The surface this nanobody covered was largely nonpolar: a loop with exposed backbone groups, flanked by helices and a pair of strands, with a few glutamates around the rim. It belongs to a GntR family transcriptional regulator.

The target sequence: MNVALLSIQIDRGSGIPVYLQVEERIRMLVRQGALVPGAALPTVRELAVELGVNANTVSRVYRQLQSDGVLVLERGVGTFVALEGAGIGGAMPKRDFNLLSKKAKEFIHLAKEAGMGSTETSQFIETLWKEVDDVKR

The starting nanobody: QVQLQESGGGLVQPGGSLRLSCAASGSDFSRYYFGWYRQVPGKERELVATITTSGGALFADSARGRFTISRGNAKNTVYLQMNNLKPEDTAVYYCWSNDRLRIGINTWGQGTQVTVSS

Predicted complex (target, then binder):
Amino acid sequence: MNVALLSIQIDRGSGIPVYLQVEERIRMLVRQGALVPGAALPTVRELAVELGVNANTVSRVYRQLQSDGVLVLERGVGTFVALEGAGIGGAMPKRDFNLLSKKAKEFIHLAKEAGMGSTETSQFIETLWKEVDDVKR
Amino acid sequence: QVQLQESGGGLVQPGGSLRLSCAASGSDFSRYYFGWYRQVPGKERELVATITTSGGALFADSARGRFTISRGNAKNTVYLQMNNLKPEDTAVYYCWSNDRLRIGINTWGQGTQVTVSS
């Protein structure tokens, strides 16, 4: 039952502010169920080191996500994914990975029909990823 | 990659107690956050408690005051002490871990059944 593992990757060439990239990635991890309700998050310092970003950036992200009800700070205890009833999109049940997998396989089939190898296909996805606007809701 | 094995489940009468254990192996115990989640058939898995590397704990409202969570770093084991058990606590209890350094990386145990019944 290991979920395919989603680290936060920062694209400094994208033109998107780093704090927004981190914020949206955490929302997606929660929404996808990779960060389950009640999961502990790293301290601000730990995540800043892991991502290679300023601690103030992570602090800003954590405050915003707490304000939005995605995270909860238990003072003296830690920062956690909010449990429920907070009205956050990330507290919803995991996305239906069966549907996502089905669509991905359909795409891969088309790529193979076009003669694309795995590496070329991955690069193609990376290009399209940058062209698709982030989903707010 | 950490591996998790639960034990300690069983049948208990209302008002009774059980202690669940989760032995962690295969990686550095201090790297992970841990928790206990439970699932009733037909429902989503829900939080019981989580614990940080420093011992800070978060509890679901249903567990607060009745359950405690602890980690025995010398034994690479996480414990859930469940007191004053109620029929609504009947569920499969899963040990869970999250990689402290690479967020979003989870491991789940296979679960242990707890049944609270007269």

Residues are numbered sequentially along each chain, not by an antibody scheme. All the structures and effects here were computed, with each predicted complex judged at its interface, and none was measured.

At the outset, the binder's framework and CDR2 lay over target V36 to G38 and the strand residue F80. In CDR3, I103 nestled among hydrophobic target side chains, while R100 formed a salt bridge with target E46.

Let's begin with N106I in CDR3, where the asparagine hydrogen-bonded to the backbone of target A34. Predicted affinity was lower. Isoleucine rested against A34 but could not make that bond, and the packing apparently did not compensate.

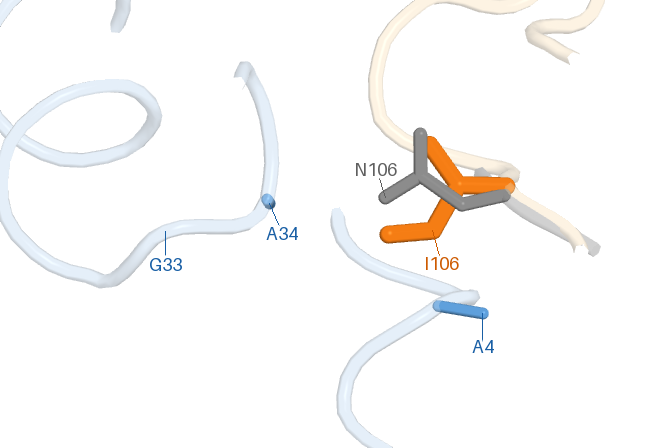
N106I near target G33 and A34, with the old side chain in gray, the new one in orange and target residues in blue. In every panel, a dashed line is a polar contact in that particular model; the text follows the consensus of the predictions, so the two can differ.

N106Q changed that same asparagine, the partner of target A34, to a longer amide. This mutant was predicted to bind more tightly and became the running best. Glutamine packed on A34 and hydrogen-bonded to the backbone of target G33, so its extra methylene probably let it do both jobs.

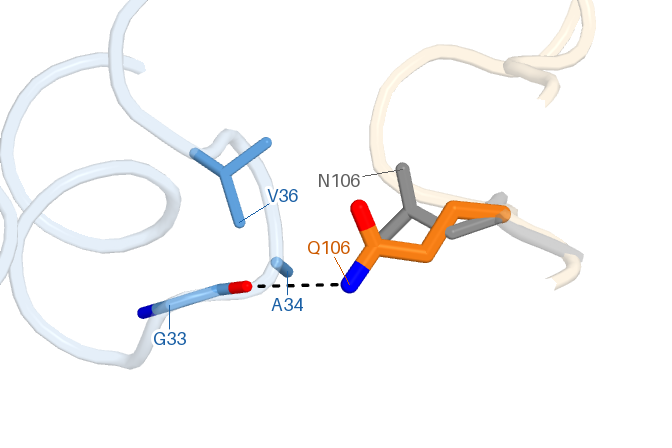
N106Q with target G33, A34 and V36.

With Q106 in place, N98Q lengthened another CDR3 asparagine, this one bonded to the backbone of target A40. The mutation was computed to be favorable and was carried forward. Glutamine kept the bond, and binder L101 gained contact with target E46. The longer side chain may have let the loop settle more comfortably.

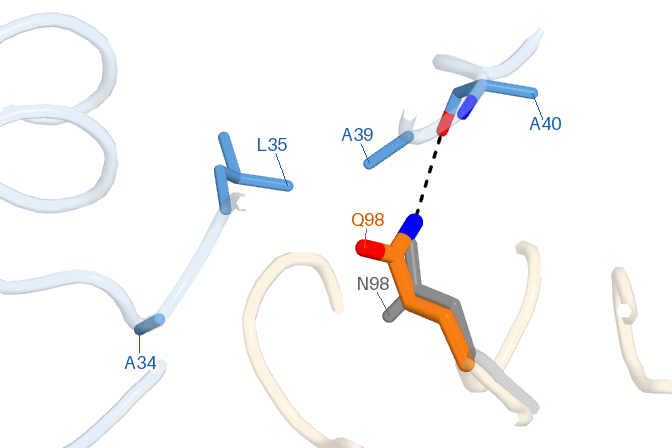
N98Q beside target L35, A39 and A40.

I105L swapped a CDR3 isoleucine lying against target V3 for its isomer. Predicted affinity was essentially unchanged, so I105 stayed. Leucine leaned on target L6 instead, seemingly trading one hydrophobic contact for an equivalent one.

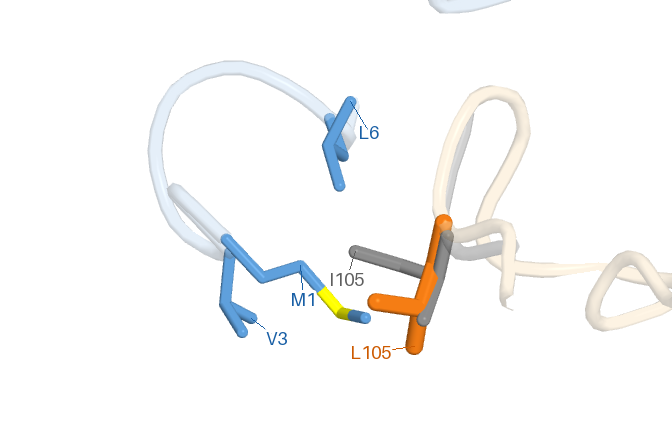
I105L among target M1, V3 and L6.

Over in CDR2 came A57V/L58S. The alanine only grazed target V77, whereas the leucine lay across target G38, E74, F80 and L83. The predicted effect was strongly negative. No reliable binding pose emerged, leaving no new contacts to interpret. Losing the leucine's broad nonpolar surface is a plausible cause, although the valine could have contributed.

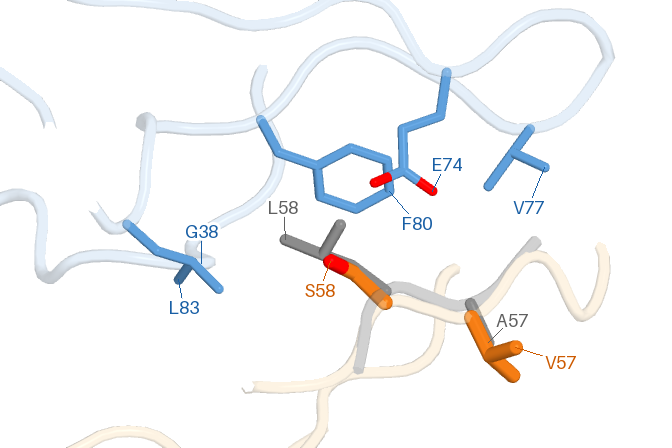
A57V/L58S with target G38, E74, V77, F80 and L83.

T50V/L101Y altered a CDR2 threonine that hydrogen-bonded to the backbone of target G38, along with the CDR3 leucine resting on target E46 and E50. The pair was expected to reduce affinity. Valine, which lacks the hydroxyl, merely brushed G38 and F80, and the tyrosine left the glutamates and scarcely reached target M1 and L5. Either loss could account for the result.

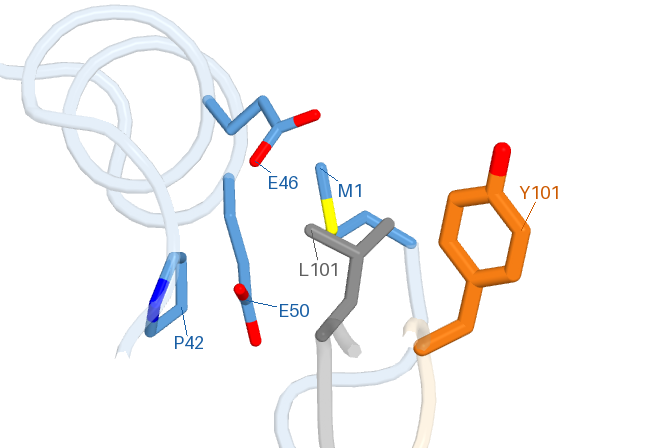
L101Y with target M1, P42, E46 and E50.

Y33M/T50V combined the same change at the threonine bonded to target G38 with replacement of a CDR1 tyrosine that packed on target A40 and L41. This mutant was predicted to bind much more weakly. Methionine retained only A40, and valine touched G38 without bonding to it. The missing hydrogen bond was again a suspect, but the methionine's share could not be separated.

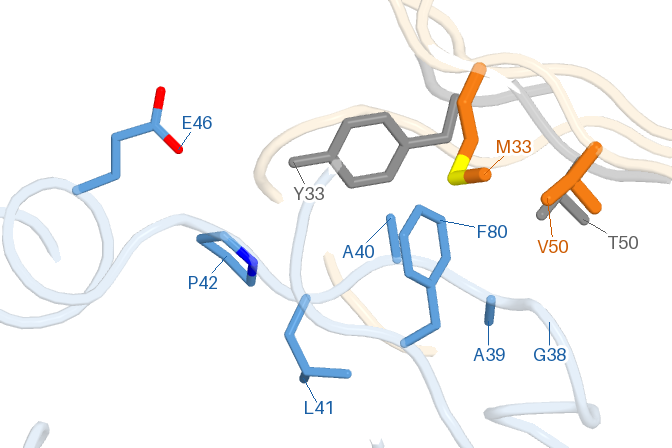
Y33M/T50V against target G38, A40, L41 and F80.

Q106V returned to the glutamine that engaged target G33 and A34. Predicted affinity was far lower. Valine hardly reached A34 and offered G33 no hydrogen bond. Taken with the isoleucine, this suggested that the position needed a polar tip as well as length.

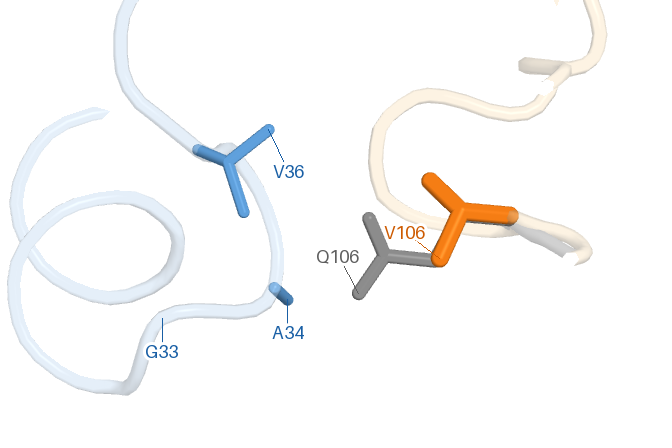
Q106V next to target G33, A34 and V36.

R31S/Y33N put smaller residues at two CDR1 positions. The arginine had no lasting target contact, and the tyrosine sat on target A40 and L41. The predicted effect was positive, and this became the running best, with Q98 and Q106 retained.

Serine made no steady contact either, and asparagine only skimmed A40. The gains were in CDR3: binder R102 met target S7, I103 packed on target I8, and G104 formed a backbone-to-backbone hydrogen bond with target L6, while L101 left the glutamates. Less bulk in CDR1 may have allowed CDR3 to reseat, though neither mutation was tested alone.

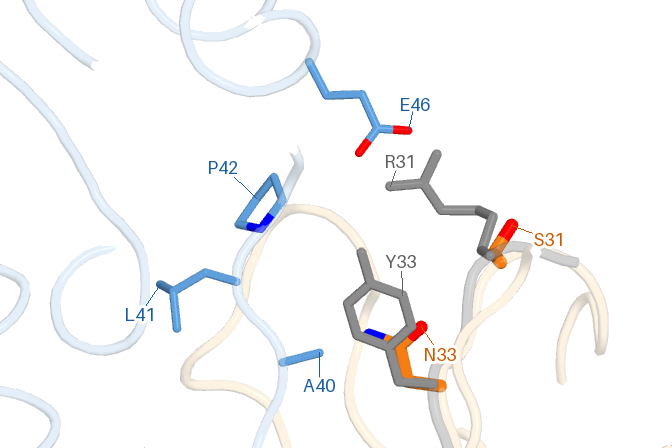
R31S/Y33N with target A40, L41, P42 and E46.

On that background, Q98N/L101F shortened the glutamine bonded to target A40 and enlarged the leucine, which now lay on target P42. The combination was computed to be unfavorable. Phenylalanine covered P42, E46 and E50, but asparagine lost the backbone bond. That would fit the earlier preference for glutamine, although a ring beside acidic groups may also have carried a cost.

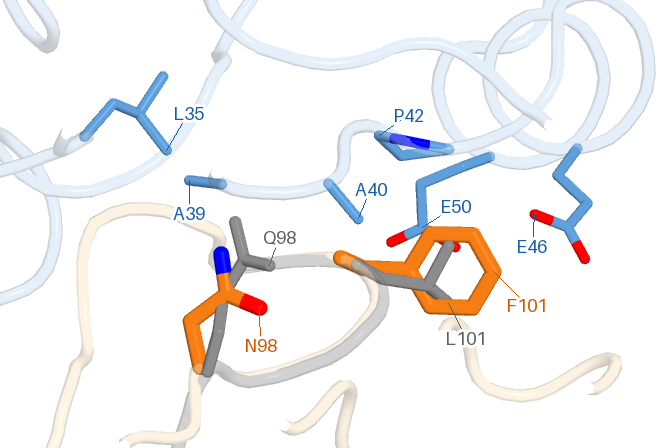
Q98N/L101F with target A40, P42, E46 and E50.

G56I/I103M changed a CDR2 glycine at the fringe of target V77 and the CDR3 isoleucine seated among target I8, L29, L35 and P42. The mutant was predicted to bind more weakly. The new isoleucine packed on V77, and methionine gave up L29 while reaching target I26, L41 and L47. However, the pose shifted, and binder T52 and L58 lost target F80 and E74, respectively. The local gains perhaps came at the expense of the overall fit.

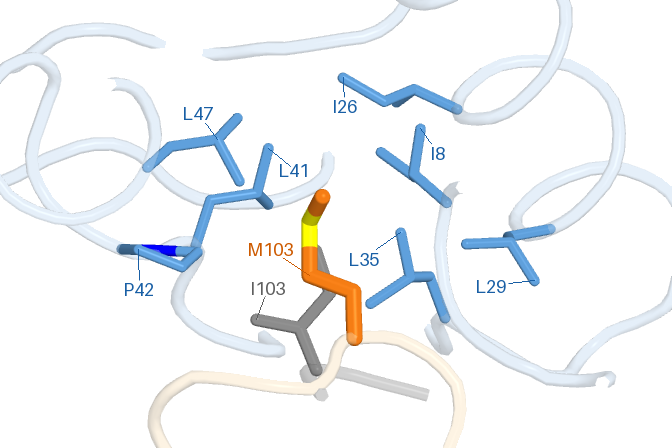
I103M among target I8, I26, L29, L35, L41, P42 and L47.

In L58E/I105T, the leucine had covered target G38, E74 and F80, and the isoleucine had by now settled on target L6. These mutations were expected to reduce affinity sharply. Glutamate still touched F80 but placed its negative charge close to E74. Threonine made little contact with L6, and binder G104 lost its backbone bond. Repulsion and poorer packing probably both mattered.

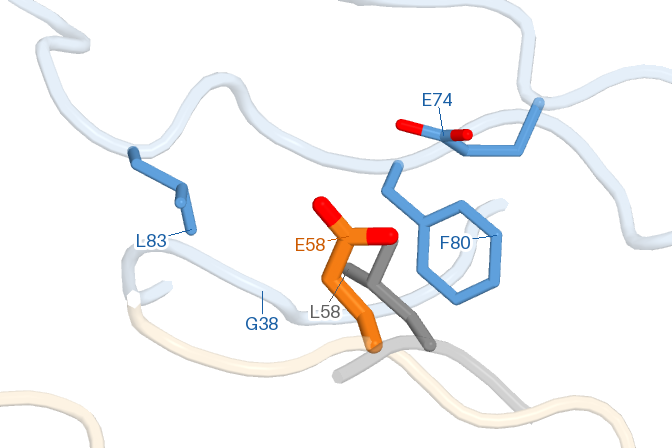
L58E facing target G38, E74, F80 and L83.

T50I/I105A replaced the threonine bonded to target G38 and the same isoleucine on target L6. Predicted affinity was lower. I50 packed on G38 without a hydrogen bond, alanine had no consistent contact, and the bond from binder G104 disappeared again. One reading is that a large side chain at 105 helped hold the neighbouring backbone against the target.

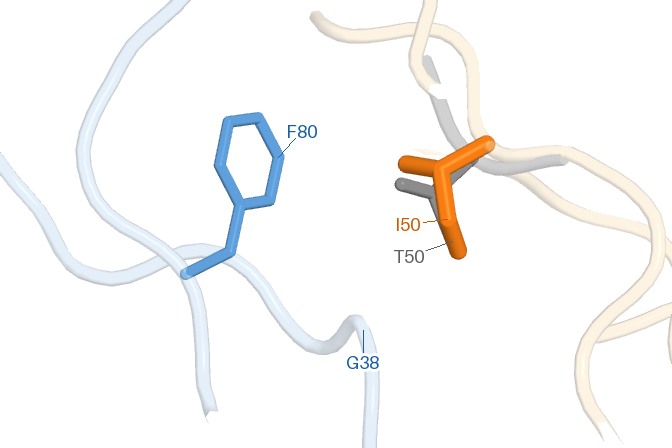
T50I beside target G38 and F80.

Q98L/G104L introduced leucines at two CDR3 positions that hydrogen-bonded to target backbone, the glutamine at A40 and the glycine at L6. This was computed to be highly unfavorable. The leucines packed on target L41 and L6, but both bonds were gone, the pose moved, and binder I103 lost target L29. New hydrogen bonds from binder N33 to the backbone of A40 and L41 were apparently not enough to compensate.

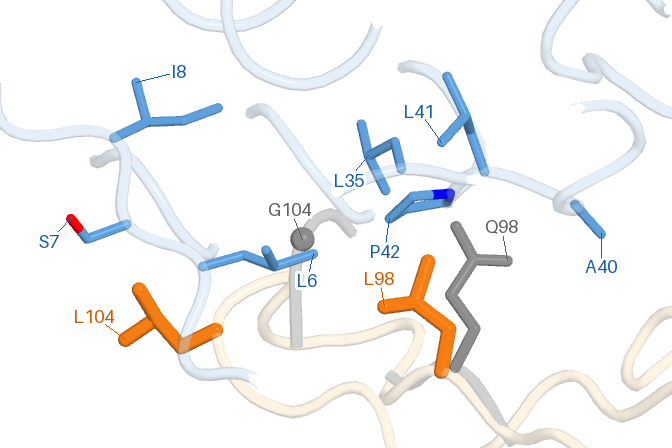
Q98L/G104L with target L6, A40 and L41, the old binder overlaid on the new pose.

G104V changed only the glycine paired with target L6. The predicted effect was about neutral, and glycine was kept. Valine packed on target L29, and although its backbone bond to L6 was lost, binder I103 formed one with target L5. The loop seemed to have found a comparable arrangement, so glycine was not indispensable.

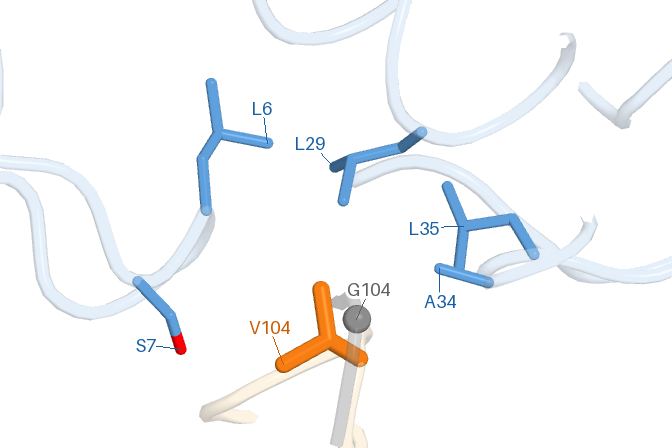
G104V near target L6, S7, L29 and L35.

The best design overall was therefore R31S/Y33N/N98Q/N106Q. Its interface was modelled with confidence, and its predicted affinity was far higher than that of the starting nanobody.

The final sequence: QVQLQESGGGLVQPGGSLRLSCAASGSDFSSYNFGWYRQVPGKERELVATITTSGGALFADSARGRFTISRGNAKNTVYLQMNNLKPEDTAVYYCWSQDRLRIGIQTWGQGTQVTVSS

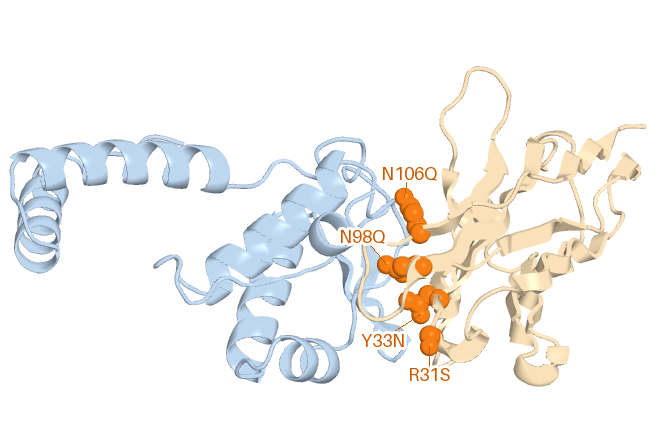
The whole final complex, with the target in pale blue, the binder in pale orange and side chains that differ from the start as orange spheres.

So what did this target want? The predictions favored polar side chains able to reach its exposed backbone: binder Q106 at G33, Q98 at A40 and T50 at G38, alongside Y37 at P37. Evidence was clearest for the glutamines, since T50 was only ever changed together with another residue.

Around those bonds, they favored nonpolar packing: binder I103 among target I8, L29, L35 and P42, L58 on target F80, and isoleucine or leucine at 105 on target L6. Binder L47 on target L83, W96 on target V36 and the salt bridge from R100 to target E46 persisted but were never varied. The smaller CDR1 residues S31 and N33 were favored as a pair, and position 104 tolerated glycine or valine.

The changes to avoid, on these predictions, were replacing a backbone-binding side chain with a purely hydrophobic one, putting an acid beside target E74, and shrinking the residues at 58 or 105, bearing in mind that the last two lessons came from double mutants.